Q: What surface does the binder cover on its target, a histidine triad nucleotide-binding protein from Alphaproteobacteria?

A: A short helix and nearby loops, where isoleucines and a proline form a hydrophobic patch bordered by charged and polar side chains. All structures and binding effects here are computed predictions, with no measurements behind them.

Q: The target sequence is: MIDIRNYNNENIFAKILRQEIPSKKIFENEYAYAFKDINPQAPIHVLIIPKKPFCSFADFSEKADEKFIFQFIRSINLIVKKLELKEGYRLITNIGKHGGQEVPHLHFHLLSGKSIGKMVSA

The starting binder, an 89-residue minibinder, is: SEEEERFLEFVEEILREAEEYLRRRGRAEPGAVERAREIIHRVVRKYGFPNKDPRMAAQVVVQVLVVVMGLDEEYAERVRRRVEEFIRQ

Modelled complex:
């Protein structure tokens, strides 16, 4: 079970941020790090993570200061612009067990390059 | 520890098979397997894999194999399952 509020800095995304494990970087600024997902579900599949230790969107929304929230959200749009996603995209973050969260560091999946399909099965 | 050494022997098998797979397809990059080995060994020793977190161990191995050796998604998913199965035994 993923802990969505008590951060453990030994998760794989924390290791990527410390450069202990390599990644295919797409974008980085003071607030956000973005890299290619190694198991892409679309022609463009990028993971976008905050450079601070937030477990999940729940954790982030409760604990991040206003400047970090603002700048991190703006950084997502900078990444969209860098990738020139003119036909649209899907942005997903999974929280906890029901959301299917697998890594206890907040991450957004940015998916594009084709129609991403239905939100859920009927 | 004995568990770490057993895991690293298993990882060596994974690395050799992955290199052969890539070599047969003309995709093996010189030095890539050695770099992947070094990173995995360093992380295993630092964090005490696999005892601490078997799912994390699989994530680390697969991440390094894909990024450093250029393994494709389908092969990497099979490796993930093999690592997870090895750890559960």
């Amino acid at each position: 079970m993923i802990d969505i509020r008590n951060y453990n800095n030994e998760n794989i995304f924390a290791k990527i941020l410390r450069q202990e494990i390599p990644s295919k970087k797409i974008f980085e600024n003071e607030y956000a790090y973005a890299f290619k997902d190694i198991n892409p579900q679309a022609p463009i599949h990028v993971l976008i993570i905050p450079k601070k230790p937030f477990c999940s969107f729940a954790d982030f929304s409760e604990k991040a200061d206003e400047k970090f929230i603002f700048q991190f959200i703006r950084s997502i749009n900078l990444i969209v612009k860098k990738l020139e996603l003119k036909e649209g995209y899907r942005l997903i973050t999974n929280i906890g067990k029901h959301g299917g969260q697998e890594v206890p560091h907040l991450h957004f999946h940015l998916l594009s390059g084709k129609s991403i399909g239905k939100m859920v099965s009927a | 520890s004995e568990e770490e050494e057993r895991f690293l022997e298993f990882v060596e098998e994974i690395l050799r098979e992955a290199e052969e797979y890539l070599r047969r397809r003309g995709r093996a990059e010189p030095g890539a397997v050695e770099r992947a080995r070094e990173i995995i060994h360093r992380v295993v020793r630092k964090y005490g894999f696999p005892n601490k977190d078997p799912r994390m161990a699989a994530q680390v191995v697969v991440q390094v194999l894909v990024v450093v050796m250029g393994l494709d998604e389908e092969y990497a998913e099979r490796v993930r399952r093999r690592v997870e199965e090895f750890i559960r035994q």

How do they meet?

A: The binder's third helix lies across the target's I12, I21, P22 and I38. Its second helix reaches the target's charged E10, K15, R18 and E20, and its fourth touches the target's N39.

Q: Suppose someone swaps in K46R on the binder. Would that be an upgrade?

A: No, the prediction is more of a wash. On the second helix, arginine keeps the positive charge and the salt bridge that lysine makes with the target's E20. The starting design remains the running best.

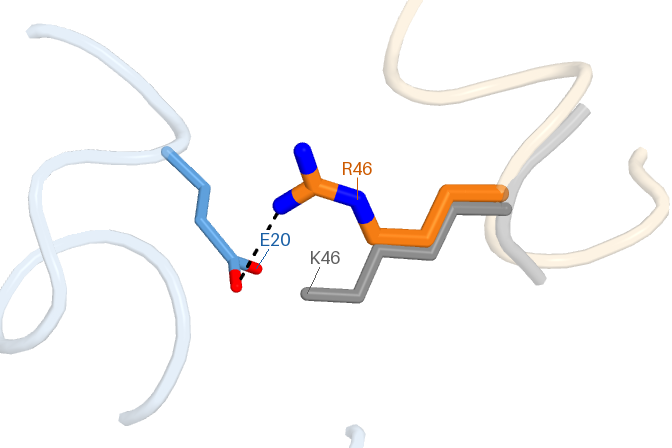
K46R beside the target's E20, with the old side chain gray, the new one orange and target residues blue. The close-ups each come from a single predicted structure, whose polar contacts are dashed; only those that persist from model to model count as bonds in the text.

Q: Is the V62F variant a poorer binder than the running best?

A: Yes, it is predicted to be far poorer. The third-helix valine only grazes the target's I38. Phenylalanine rests against it, but the binder's Q63 loses contact with the target's I12. The bulky ring may disturb how the helix sits.

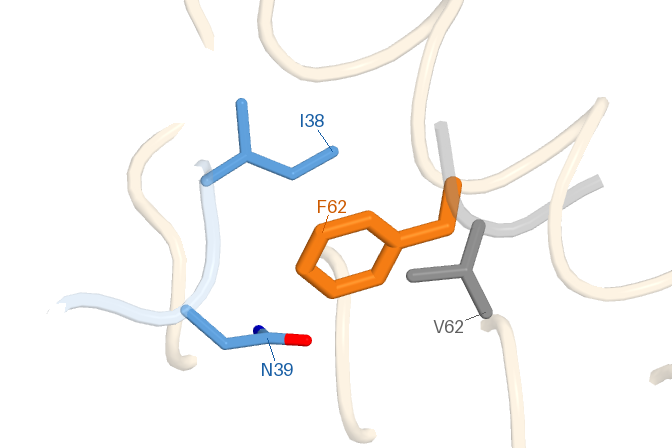
V62F near the target's I38 and N39.

Q: What would you expect from Y47M together with M56I?

A: Expect roughly unchanged binding. The second-helix tyrosine lies against the target's E10, K15 and E20 and hydrogen-bonds to R18 and E20; methionine keeps only K15. On the third helix, isoleucine gives up methionine's hold on the target's N11 and I12. New contacts elsewhere, such as the binder's I39 with the target's I21, may compensate.

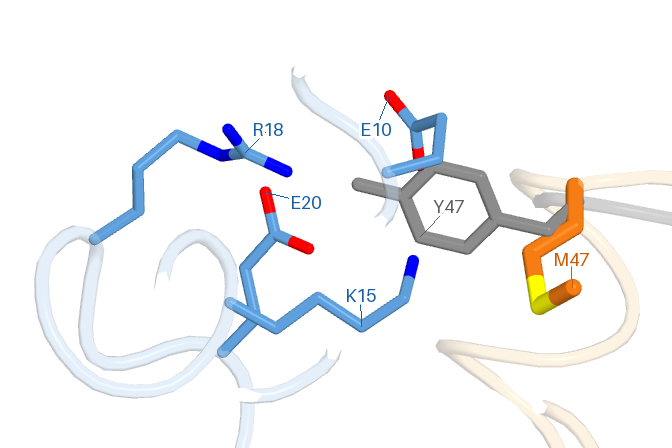
Y47M with the target's E10, K15, R18 and E20.

Q: Should I expect Q59L to leave binding intact, or change it?

A: Leave it intact, by the prediction. This third-helix glutamine leans on the target's I12, while leucine hardly reaches it, so the extra hydrophobicity seems to go unused.

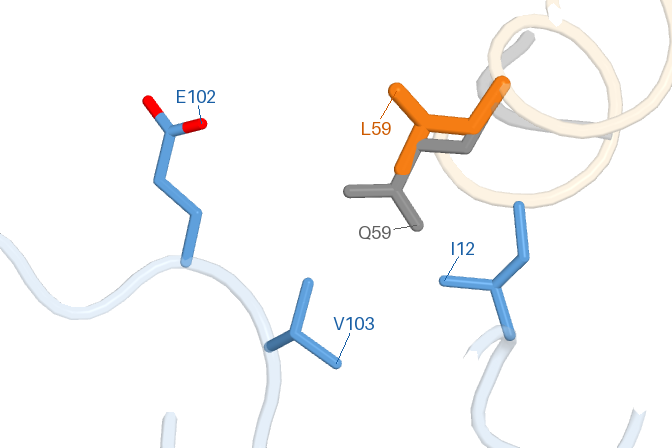
Q59L near the target's I12, E102 and V103.

Q: Suppose Q63V goes in. Is that an upgrade?

A: No, it is computed to be about even. From the third helix, glutamine touches the target's I12, I21 and I38 and hydrogen-bonds to the backbone of P22. Valine retains only I21. The contacts don't explain why losing so much costs so little.

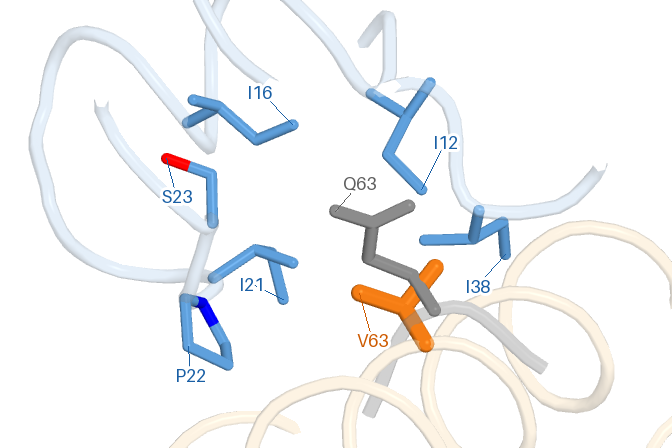
Q63V among the target's I12, I16, I21, P22, S23 and I38.

Q: Is the E73Q variant a poorer binder than the running best?

A: No, it is predicted to be a better one. The fourth-helix glutamate simply rests on the target's N39. Glutamine keeps that contact and adds a hydrogen bond, since its amide can donate as well as accept. That bond or the removal of the charge could be the reason. E73Q is carried forward in the new running best.

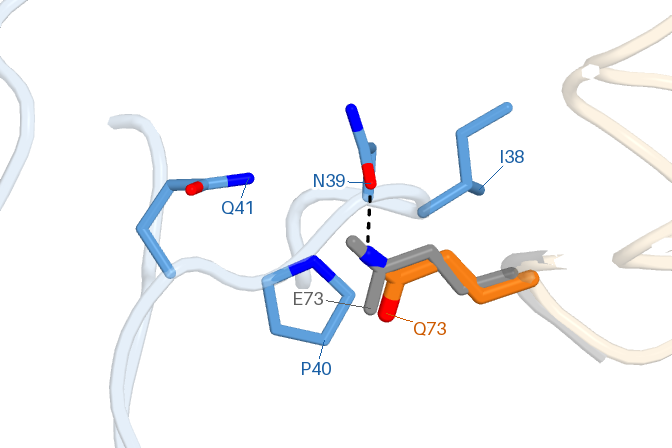
E73Q beside the target's I38, N39, P40 and Q41.

Q: What would you expect if Y47F and V67I were applied to it?

A: Expect weaker binding, likely. Without the hydroxyl, position 47 no longer hydrogen-bonds to the target's R18 and E20, and it also leaves K15. At 67, on the third helix, isoleucine keeps valine's contacts with the target's P22, S23 and K24 and adds I38. The lost bonds are a plausible cause, but the pair doesn't separate the swaps.

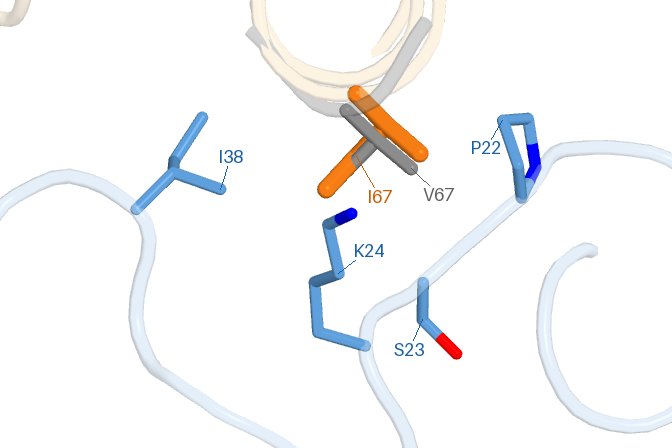
V67I with the target's P22, S23, K24 and I38.

Q: Should I expect V67S to leave binding intact, or change it?

A: Change it for the worse, the prediction says. Serine still touches the target's P22 and S23, and the residue gains hydrogen bonds to the P22 backbone and to K24. Valine's snug fit against K24 goes, however. Nonpolar bulk seems to be worth more here than added polar bonds.

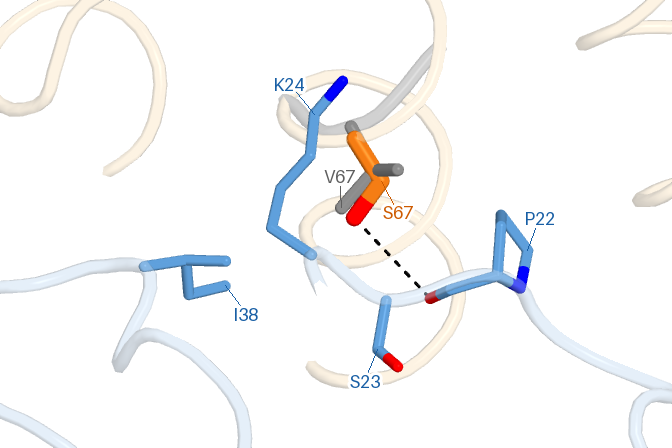
V67S with the target's P22, S23, K24 and I38.

Q: Suppose someone swaps in Q59S. An upgrade?

A: No, a predicted wash. Serine only brushes the target's I12, which the binder's M56 now contacts. With leucine also tolerated, glutamine's contact there appears dispensable.

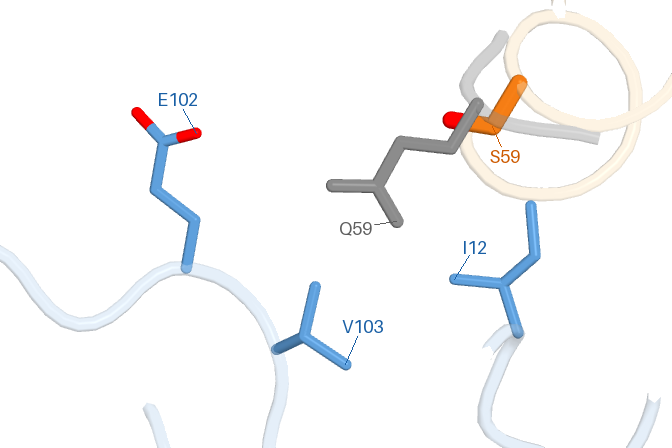
Q59S near the target's I12, E102 and V103.

Q: Is the Q63Y variant a poorer binder than the running best?

A: Yes, poorer as modelled. Tyrosine keeps the target's I12, I21 and I38 and adds I16, but loses the bond to the P22 backbone. Valine lacks that bond without penalty, so the ring is the likelier trouble. The binder's neighboring V62 and V64 both lose target contacts, which suggests crowding.

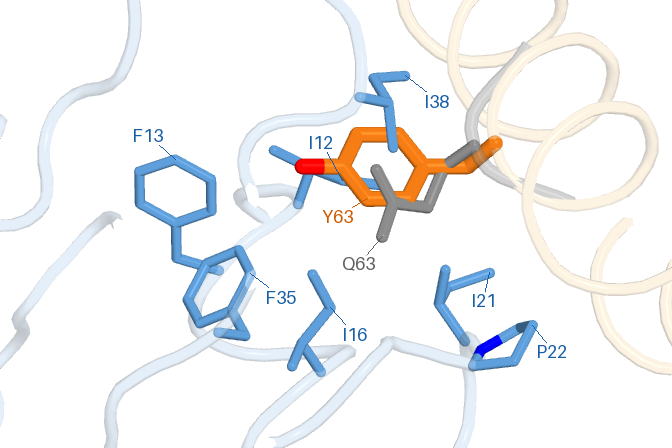
Q63Y among the target's I12, F13, I16, I21, P22, F35 and I38.

Q: What would you expect from Q63F?

A: Expect weaker binding, probably. Phenylalanine reaches the same four target isoleucines as tyrosine and likewise forfeits glutamine's hydrogen bond. The binder's V64 again leaves the target's I21. This points to the rigid ring more than to tyrosine's hydroxyl.

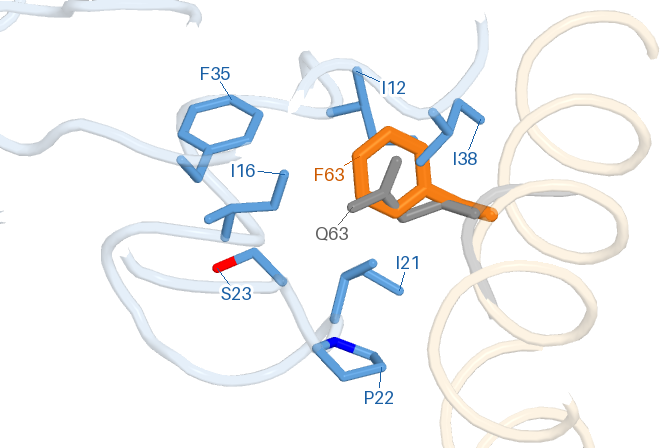
Q63F among the target's I12, I16, I21, P22, S23, F35 and I38.

Q: Should I expect Q73M to leave binding intact, or change it?

A: Leave it intact, as computed. Methionine drops the hydrogen bond to the target's N39 but lies against both N39 and I38. Either packing replaces the bond, or what matters most is being uncharged. The running best keeps Q73.

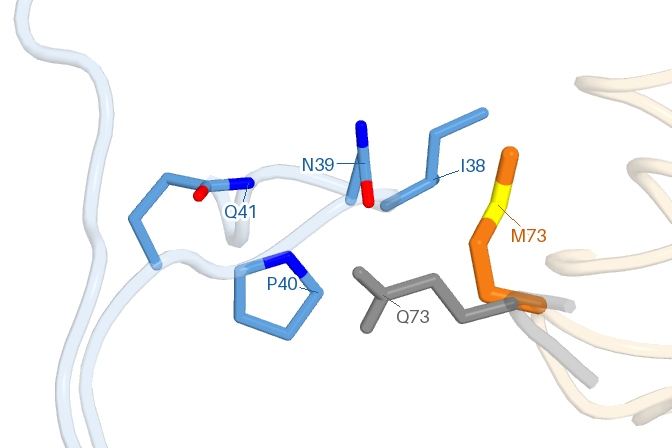
Q73M beside the target's I38, N39, P40 and Q41.

Q: Suppose Q63R goes in. Would that improve binding?

A: No, it is predicted to make little difference. Arginine keeps the target's I21 and I38, trades I12 for I16 and loses the P22 bond. Though large, it is flexible, and may bend to fit where a ring cannot.

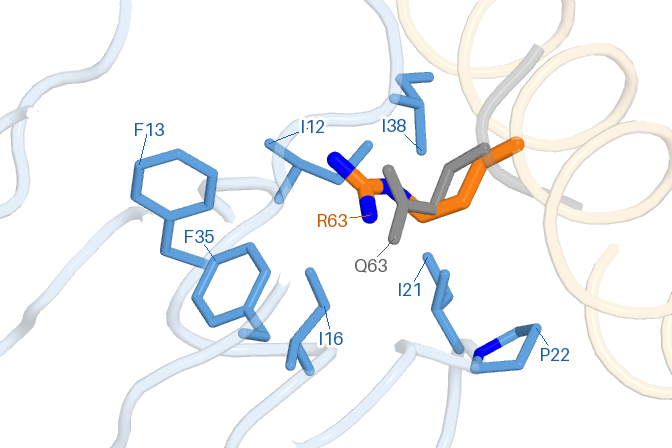
Q63R among the target's I12, F13, I16, I21, P22, F35 and I38.

Q: Is the variant with M56K and V67I a poorer binder than the running best?

A: No, the model makes it equivalent. M56 here touches the target's N11 and P104, whereas lysine finds no lasting partner. I67 again adds the target's I38. Unless the effects cancel, both swaps are tolerated, which casts more suspicion on Y47F in the earlier pair.

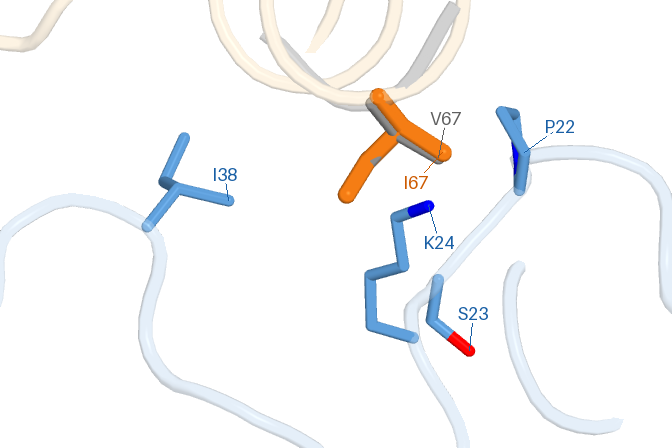
V67I against the target's P22, S23, K24 and I38.

Q: What would you expect from Y47W with V60K?

A: Expect weaker binding. Tryptophan keeps only the target's E10, losing both of tyrosine's hydrogen-bond partners. At 60, on the third helix, lysine presses on the target's I12, K15 and I21, which valine only skims, and bonds to the E10 backbone. It also brings positive charge near the target's K15. Either swap could be responsible.

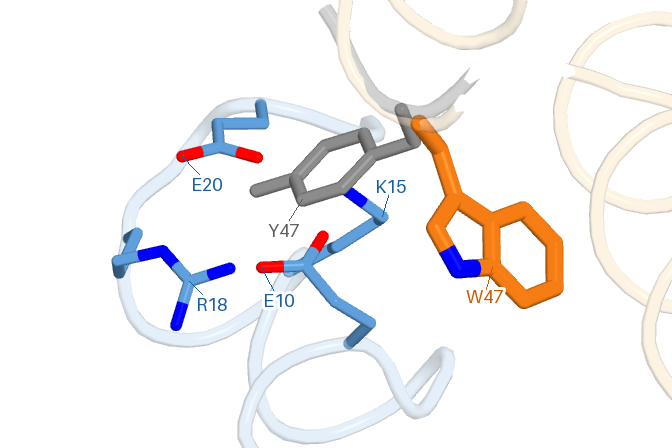
Y47W with the target's E10, K15, R18 and E20.

Q: Should I expect V64E to leave binding intact, or change it?

A: Change it, and the prediction is much worse. This third-helix valine sits against the target's I21. With glutamate, no reliable bound arrangement emerges, so its contacts are unknown. Burying a charge against the hydrophobic patch is a likely cause.

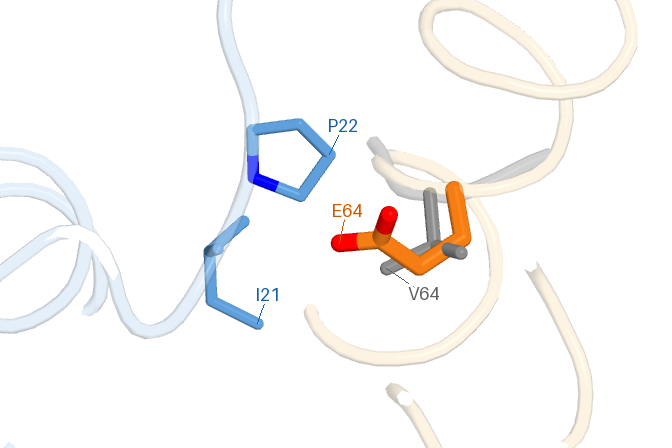
V64E laid onto the earlier design's pose, beside the target's I21 and P22.

Q: Suppose someone combines V62A and Q73M. Would that be an upgrade?

A: No, a predicted downgrade. Alanine loses valine's contact with the target's I38, and methionine touches N39 without a hydrogen bond. Since Q73M alone is neutral, V62A is the likelier cause. Given the phenylalanine result, position 62 seems to need a medium-sized side chain.

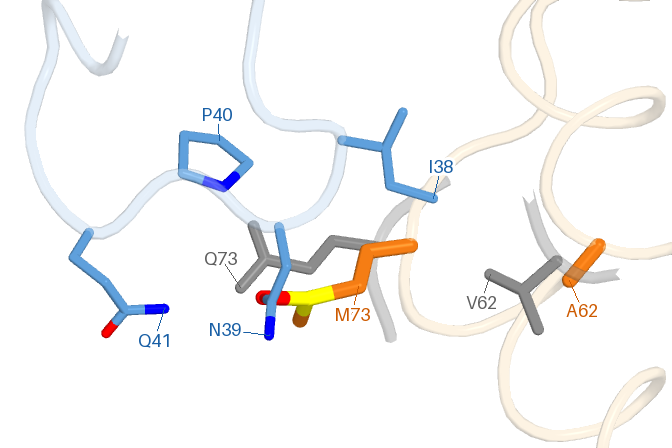
Q73M and V62A near the target's I38, N39, P40 and Q41.

Q: Is the variant with M56Q and V68E a poorer binder than the running best?

A: No, it is predicted to bind better. Q56 trades methionine's packing for glancing contacts with the target's I2, N11, I12, E102 and P104. E68, on the third helix, settles against the target's P22, which valine scarcely reaches. In the binder's loop, P50 gains a backbone hydrogen bond to the target's K15, and N51 bonds to the target's E10 backbone. Those bonds may contribute, but neither swap can be credited alone. Both are carried forward.

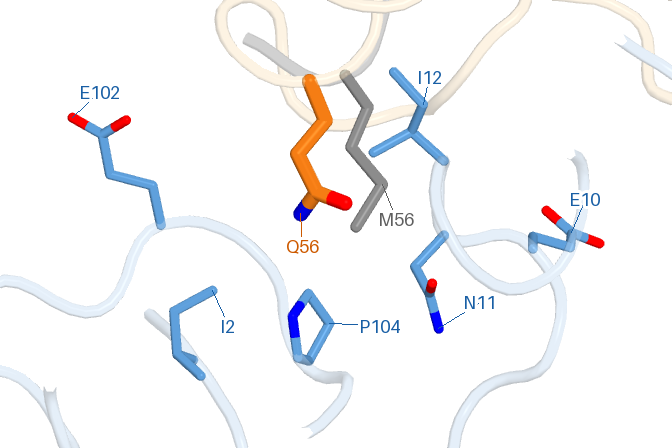
M56Q with the target's I2, E10, N11, I12, E102 and P104.

Q: Which design is best overall?

A: The one combining M56Q, V68E and E73Q: SEEEERFLEFVEEILREAEEYLRRRGRAEPGAVERAREIIHRVVRKYGFPNKDPRQAAQVVVQVLVVEMGLDQEYAERVRRRVEEFIRQ

It is predicted to bind far better than the start, with a confidently modelled interface. In it, the binder's R55 also forms a salt bridge with the target's E102, and the binder's Q59 hydrogen-bonds to the same residue.

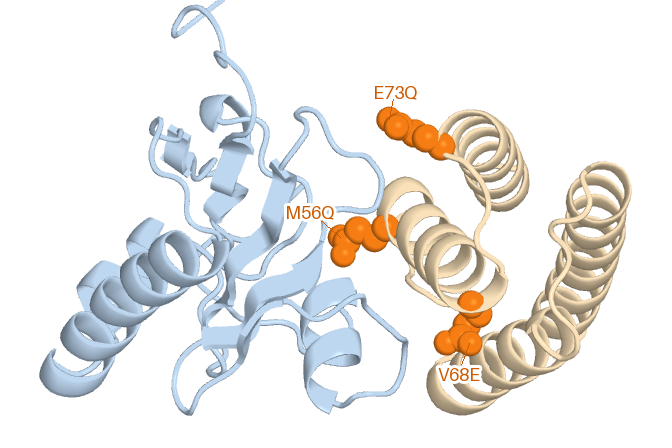
The final complex, with the target pale blue, the binder pale orange and the side chains that differ from the start as orange spheres.

Q: So what does this target want from a binder?

A: The predictions favor modest hydrophobic side chains over its I12, I21, P22 and I38, supplied by the binder's I39 and valines at 60, 62, 64, 66 and 67. Position 63 accepts glutamine, valine or arginine. Around that core, they favor a positive residue at 46 for the target's E20 and an uncharged glutamine or methionine at 73 for its N39. Tyrosine is the safest choice at 47, although methionine is tolerated alongside M56I. Position 59 is forgiving, and Q56 and E68 are favored as a pair.

The predictions disfavor aromatic rings at 62 or 63, glutamate at 64, serine at 67 and probably alanine at 62. On this surface, extra contacts seem to count for less than a side chain that fits without disturbing its neighbors.